The target was the putative pre-16S rRNA nuclease from Erysipelotrichia.

Target sequence: MATKYLGLDLGMKTLGIAYSDALGFVHGLETLRFDKNQYVVARKHVLKLVEKMGIKNIVLGLPLHMSGKKSDMSDICLRFKDDLLKDNPTLIIEMMDERLSSVTAHKSVSARGMSPQQRKDNVDRIAACIILDTYLRMKG

Starting binder sequence: DAELLRRLQESYEIYARDYASVSAELRKTEAADPDPEEDDAVLFRSLLAFVREQMAIIERRIRAVLQ

Computed backbone of the complex, before any changes:
Amino acid sequence: MATKYLGLDLGMKTLGIAYSDALGFVHGLETLRFDKNQYVVARKHVLKLVEKMGIKNIVLGLPLHMSGKKSDMSDICLRFKDDLLKDNPTLIIEMMDERLSSVTAHKSVSARGMSPQQRKDNVDRIAACIILDTYLRMKG
Amino acid sequence: DAELLRRLQESYEIYARDYASVSAELRKTEAADPDPEEDDAVLFRSLLAFVREQMAIIERRIRAVLQ
Repeated sequence: MATKYLGLDLGMKTLGIAYSDALGFVHGLETLRFDKNQYVVARKHVLKLVEKMGIKNIVLGLPLHMSGKKSDMSDICLRFKDDLLKDNPTLIIEMMDERLSSVTAHKSVSARGMSPQQRKDNVDRIAACIILDTYLRMKG
Repeated sequence: DAELLRRLQESYEIYARDYASVSAELRKTEAADPDPEEDDAVLFRSLLAFVREQMAIIERRIRAVLQ
């Protein structure tokens, strides 16, 4: 039985969510939308998902500048990890440097001028898949 | 076995739907701005490449099961 993972792509107003299936393929689960900076909404949603799905392993994207410098969003993601662990200390949360995938690196750099909300939902789900797949291939 | 084939087919169908959806978004983006270096278009092509790679992997596994 393969270890179950959630993949998370946290933005300022969205959370892209993916999961790994029994065959080791990754699929988009959903995109959660929340009011800008309301990360508590995203955190509570993740906690419900991990309980519902019986998952303890999370891969969270870390959106660094291409130079490797921290960004405002990278600080928010690190705090998101810490807050999840405070609420559920049994979680295993790994950060995935988004620069290691050209798709997620490009998404981080070009976030300005993003497309209409529905089009972005498809992008966020699949970007979360790529974050998770990249991590699993590296562990592998 | 039949369960493995069923799971492979289900995963393939999920990716096929994602491929169709992102392809439609790419066409809309190209119609609005035909610049091949437009940020959304480059991103959509990268997503399609990922999905197509997964579909190709599944196709090979299905062929192996059917032999």

Every structure and effect reported here came from a model's prediction of the interface, and none was measured.

Put simply, the first swap, Q54L, made the binder stick less tightly in the prediction. On helix 2, Q54 had only grazed the target's F25 and D133, so its contacts did little to explain the loss. The starting design remained the baseline, the best design so far.

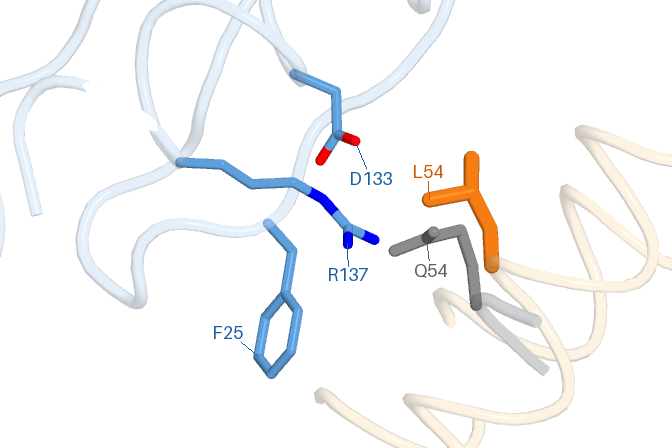
Q54L near target F25, D133 and R137, with the old side chain in gray, the new one in orange and target residues in blue. Throughout, dashed lines are the polar contacts of just the one model drawn; the description keeps to bonds found in a majority of the models.

The next step concerned R7L+Y15F+S21Q+F50K, which helped predicted binding and became the baseline. On helix 1, L7 touched target M1 as well as L23, plausibly suiting this nonpolar pair better than arginine. F15 stayed against target F25 and H27 but lacked tyrosine's hydrogen bond to the V26 backbone. Position 21 lost its hydrogen bond to target N122, and position 50 on helix 2 gave up most of its packing against target C129, I130 and D133. No single swap could be credited.

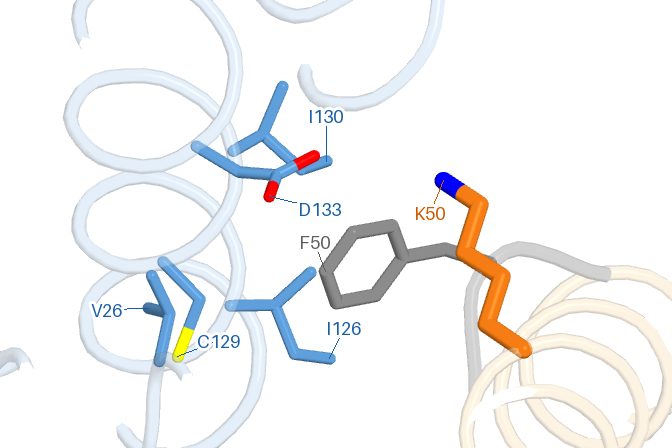
F50K with target V26, I126, C129, I130 and D133.

Compared with this baseline, L7M+L8M+S11Y+R61V produced far looser predicted binding. The binder could no longer be placed reliably. Tyrosine may have been too large where S11 had hydrogen-bonded to target D21, although two leucines lying against target L23 changed at the same time.

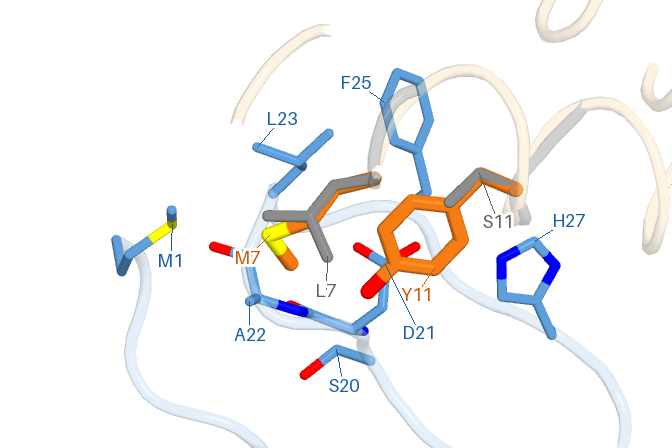
S11Y and L7M superposed on the earlier pose, near target M1, D21, L23 and H27.

The outcome of I14H for engagement of the target was a large predicted loss. I14, on helix 1, had rested against target H27, and the variant had no dependable binding geometry. A polar ring was presumably a poor substitute for that aliphatic contact.

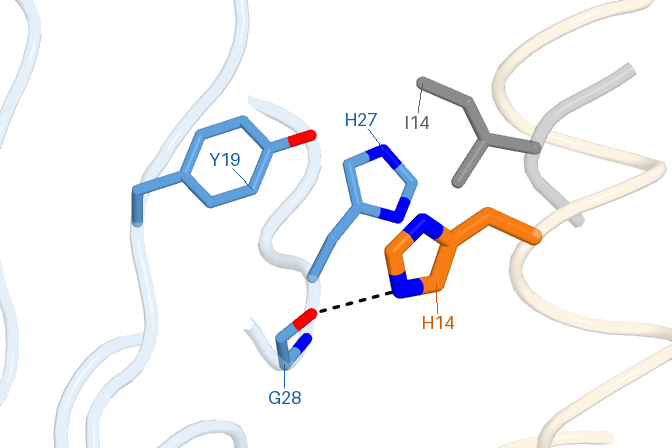
I14H beside target Y19, H27 and G28.

Checked in silico, I58G looked like a severe downgrade, and the binder's placement became uncertain. Glycine removed the side chain that had met target F25 and may also have destabilized helix 2.

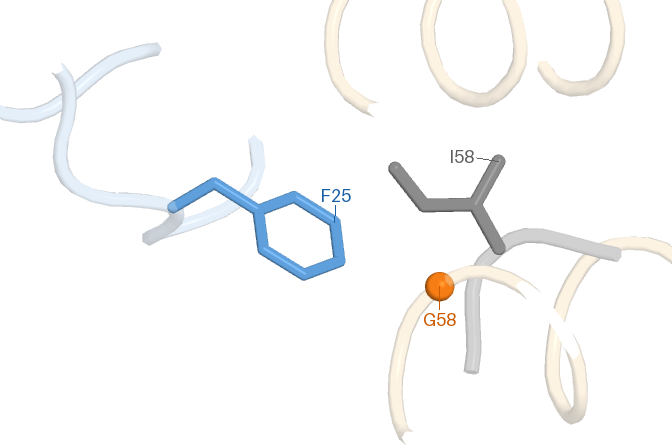
I58G beside target F25.

In short, L7F was predicted to make the binder hold far less tightly. Leucine had lain against target M1 and L23, whereas phenylalanine yielded no credible complex. Both are hydrophobic, so the ring's size or rigidity was the likelier problem.

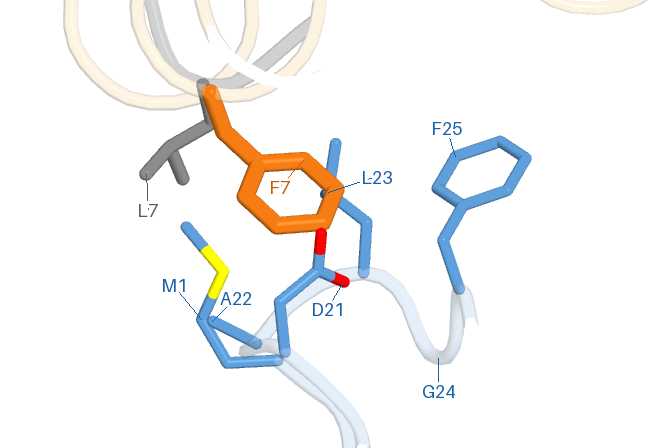
L7F laid onto the earlier pose, near target M1, L23 and F25.

At the neighboring position came L8F, which badly hurt modelled binding. L8 had also contacted target L23, and no clear arrangement emerged without it. The aromatic ring may have fitted poorly against this target loop.

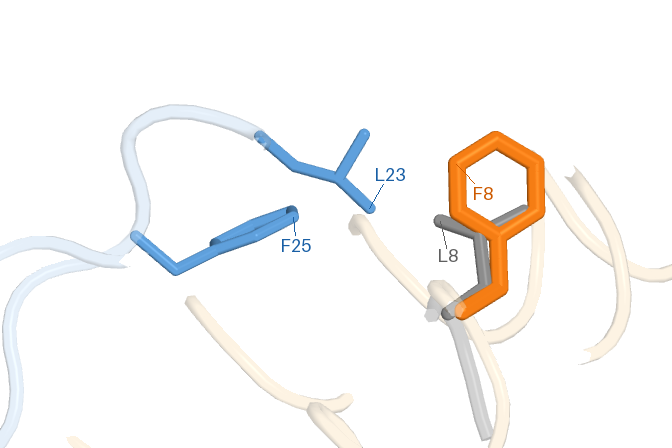
L8F overlaid on the earlier pose, with target L23 and F25.

Relative to the baseline, I14T+F15W+D40Y+R61E gave much weaker computed binding. I14 and F15 had together covered target H27 and F25, while D40 and R61 on helix 2 had made only glancing contacts. The helix 1 swaps were therefore plausible causes, but the modelled complex was too uncertain to tell.

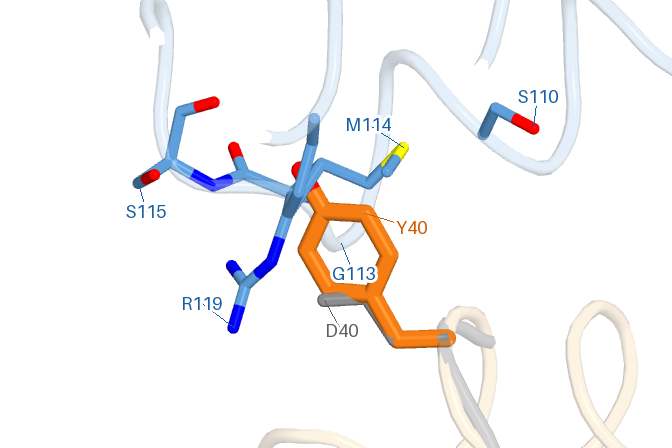
D40Y superposed on the earlier pose, near target S110, M114 and R119.

For L4K+L8V+S11R+I14S, the predicted result was a steep loss of engagement. The swaps altered two contacts with target L23, the hydrogen bond to target D21 and the packing against target H27. No reliable pose remained, perhaps because this face of helix 1 had lost so much nonpolar surface.

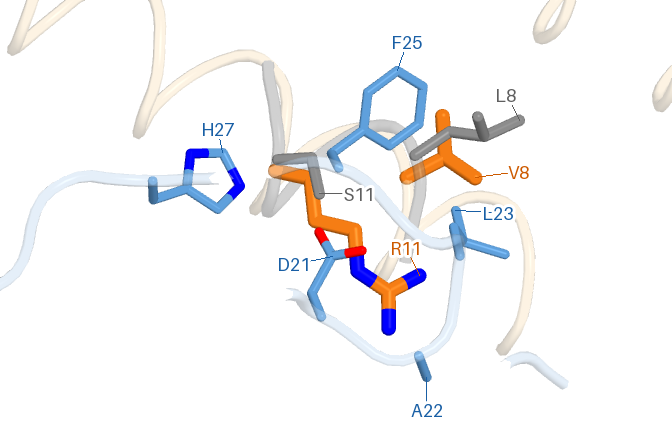
S11R and L8V laid onto the earlier pose, with target D21, L23, F25 and H27.

When modelled, L8K appeared to be a major downgrade. It put a charge where leucine had met the hydrophobic target L23, a likely mismatch, and the binder found no settled position.

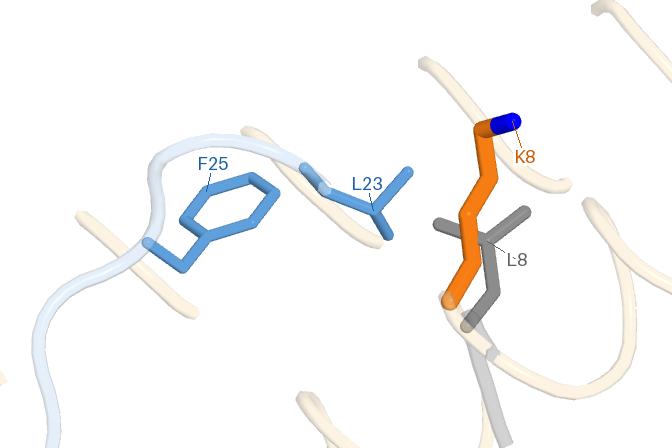
L8K beside target L23 and F25.

Stated simply, I14Y made the binder's predicted grip far weaker. No trustworthy contacts replaced the packing of isoleucine on target H27. Together with histidine, tyrosine suggested that this site accommodated rings poorly.

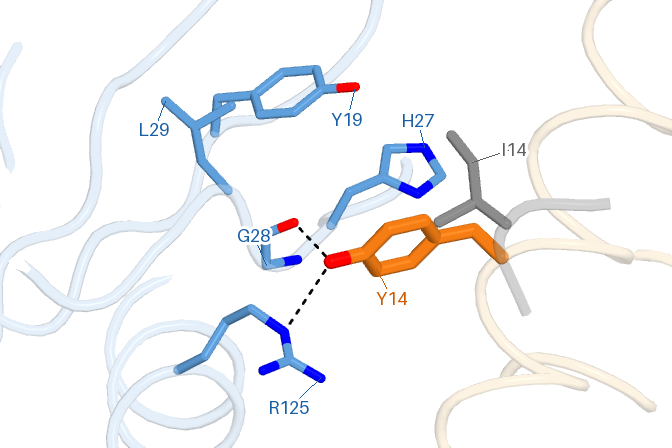
I14Y among target Y19, H27, L29 and R125.

The following step was I57S, on helix 2, and it hurt predicted binding. Isoleucine had pressed against target F25, which the small, polar serine scarcely reached, probably leaving the ring less covered. Elsewhere, binder L43 gained contact with target V103, and binder D39 lost contact with target V109.

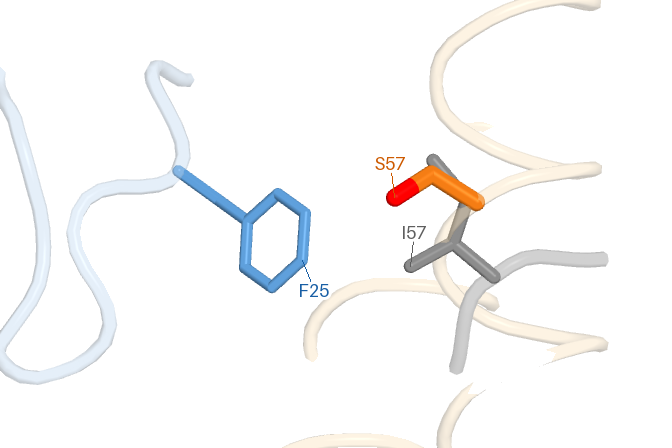
I57S next to target F25.

Set against the baseline, L4M+F15L+L47A+I58F produced far looser binding in the model. The original residues had contacted target L23, F25, H27 and I126. With both helices altered and the resulting geometry unresolved, the loss could not be assigned to one swap.

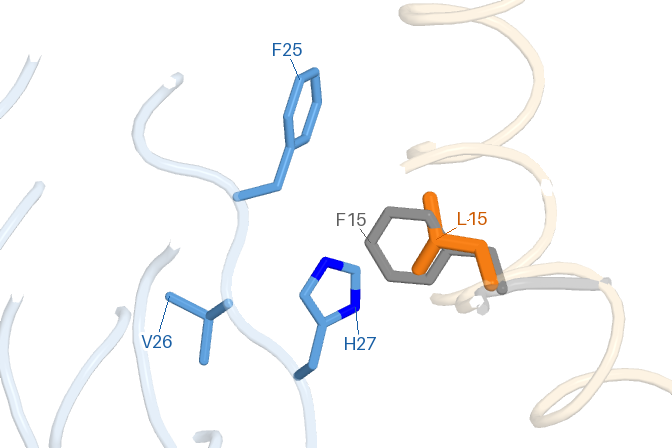
F15L overlaid on the earlier pose, with target F25, V26 and H27.

The outcome of Q54L, now made on the current baseline, was a large loss in predicted engagement. Glutamine had only brushed target F25 and R137, yet leucine again left the binder without a convincing placement. These light contacts did not account for so large an effect.

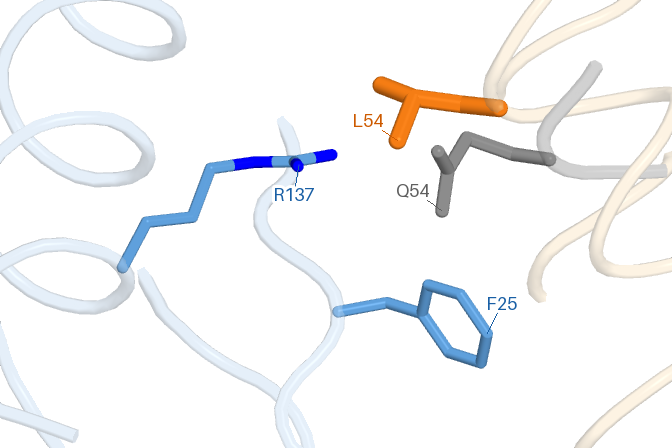
Q54L with target F25 and R137.

Examined computationally, Q54E also looked like a severe downgrade. Glutamate preserved the size of glutamine and might have paired with target R137, but no well-defined complex resulted. Since both leucine and glutamate fared poorly, the neutral amide itself may have mattered.

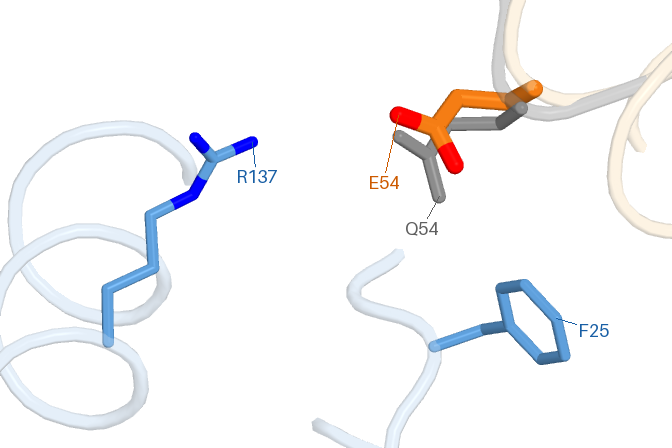
Q54E superposed on the earlier pose, near target F25 and R137.

In plain terms, L8I was expected to make the binder stick far less tightly. Even this isomer left the pose in doubt. Alongside phenylalanine and lysine, it implied that the contact with target L23 depended on the shape of leucine, or perhaps on its strong helical preference.

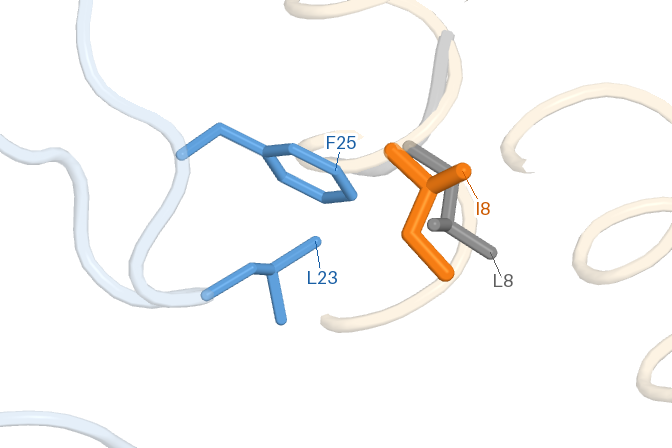
L8I laid onto the earlier pose, beside target L23 and F25.

Next came D39P, which greatly helped predicted binding and was carried forward. Proline kept the contact with target V109, while new hydrogen bonds joined binder Q21 to target N122 and binder D40 to target H106. Binder L43 also settled against target V123. Proline may have suited the nonpolar valine better than aspartate did, and its rigidity may have steadied the early part of helix 2.

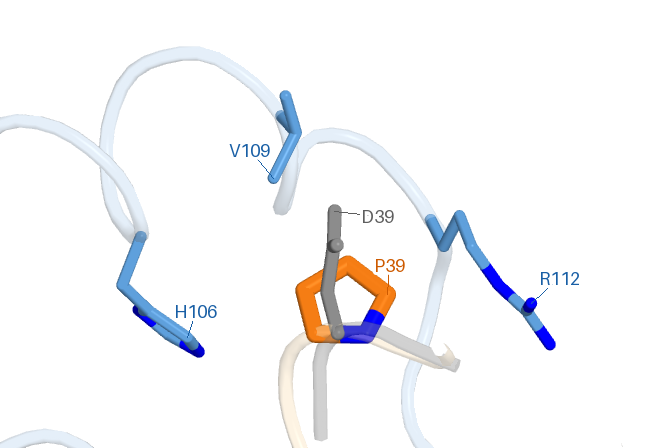
D39P near target H106, V109 and R112, with the earlier binder laid onto the variant's pose.

L47H, compared with the proline-bearing baseline, produced tighter predicted binding and was retained. Histidine lay against target I126, as leucine had. Binder E25 gained packing with target K120 and a hydrogen bond to N122, while binder D40 lost a salt bridge to target R119 and binder L43 lost contact with target I130. The benefit may thus have been indirect, since the local contact did not explain it.

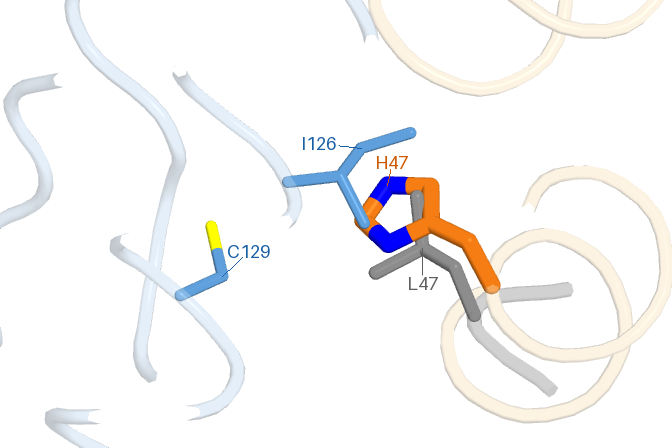
L47H beside target I126 and C129.

The predicted consequence of L8Y+S11E+F15Y+D40A was a heavy loss of engagement. The binder shifted, moving position 8 from target L23 to F25 and position 15 from target F25 and H27 to I126. E11 hydrogen-bonded to the backbone of target G28 in place of D21 and H27, and A40 kept none of aspartate's contacts. Binder L4 and L7 also left target L23, suggesting that the swaps jointly pushed helix 1 out of register.

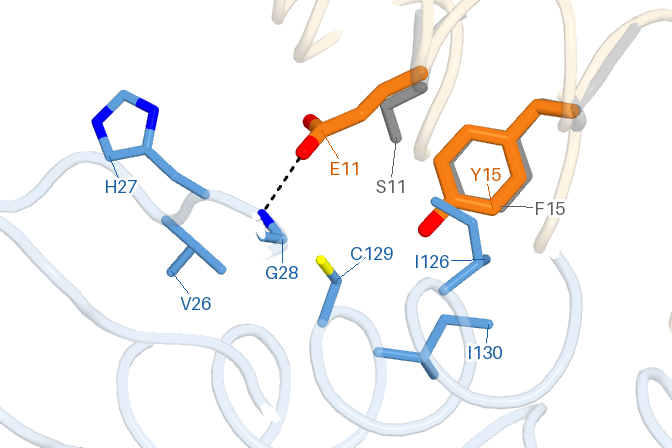
S11E and F15Y near target H27, G28 and I126, with the earlier binder laid onto the variant's pose.

The best design overall therefore carried R7L+Y15F+S21Q+D39P+L47H+F50K. It ranked far above the start in predicted binding, and its interface was modelled with confidence.

Final binder sequence: DAELLRLLQESYEIFARDYAQVSAELRKTEAADPDPEEPDAVLFRSHLAKVREQMAIIERRIRAVLQ

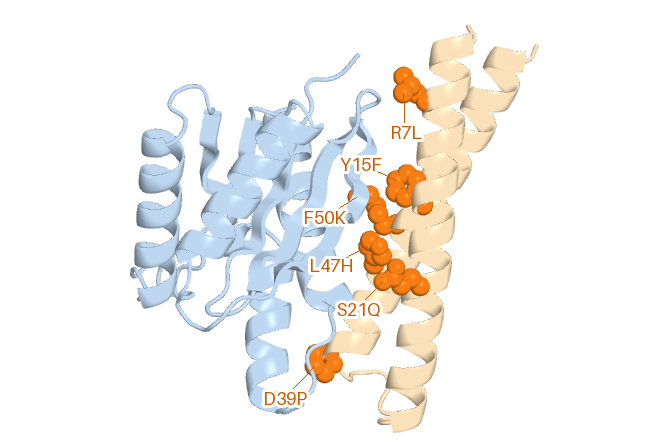
The whole final complex, with the target in pale blue, the binder in pale orange and side chains that differ from the start as orange spheres.

Taken together, the predictions favored closely fitted hydrophobic side chains around target L23, F25 and H27. Binder leucines at 4, 7 and 8 surrounded L23, I14 and F15 met H27, and F15, Q54, I57 and I58 gathered around F25. Single swaps supported leucine at 7 and 8, isoleucine at 14, 57 and 58, and glutamine at 54.

Elsewhere, the predictions favored proline at 39 against target V109 and histidine at 47 against target I126, with binder L43 and F44 covering target V123 and I126. Polar contacts completed the modelled interface, although their separate contributions were not tested. Binder S11 hydrogen-bonded to target D21 and H27, and binder Q21 and E25 to target N122, while binder D18, D40 and K50 formed salt bridges with target R125, K120 and D133, respectively. The changes to avoid, according to the predictions, were rings at 7, 8 or 14, lysine or isoleucine at 8, leucine or glutamate at 54, and very small residues at 57 or 58.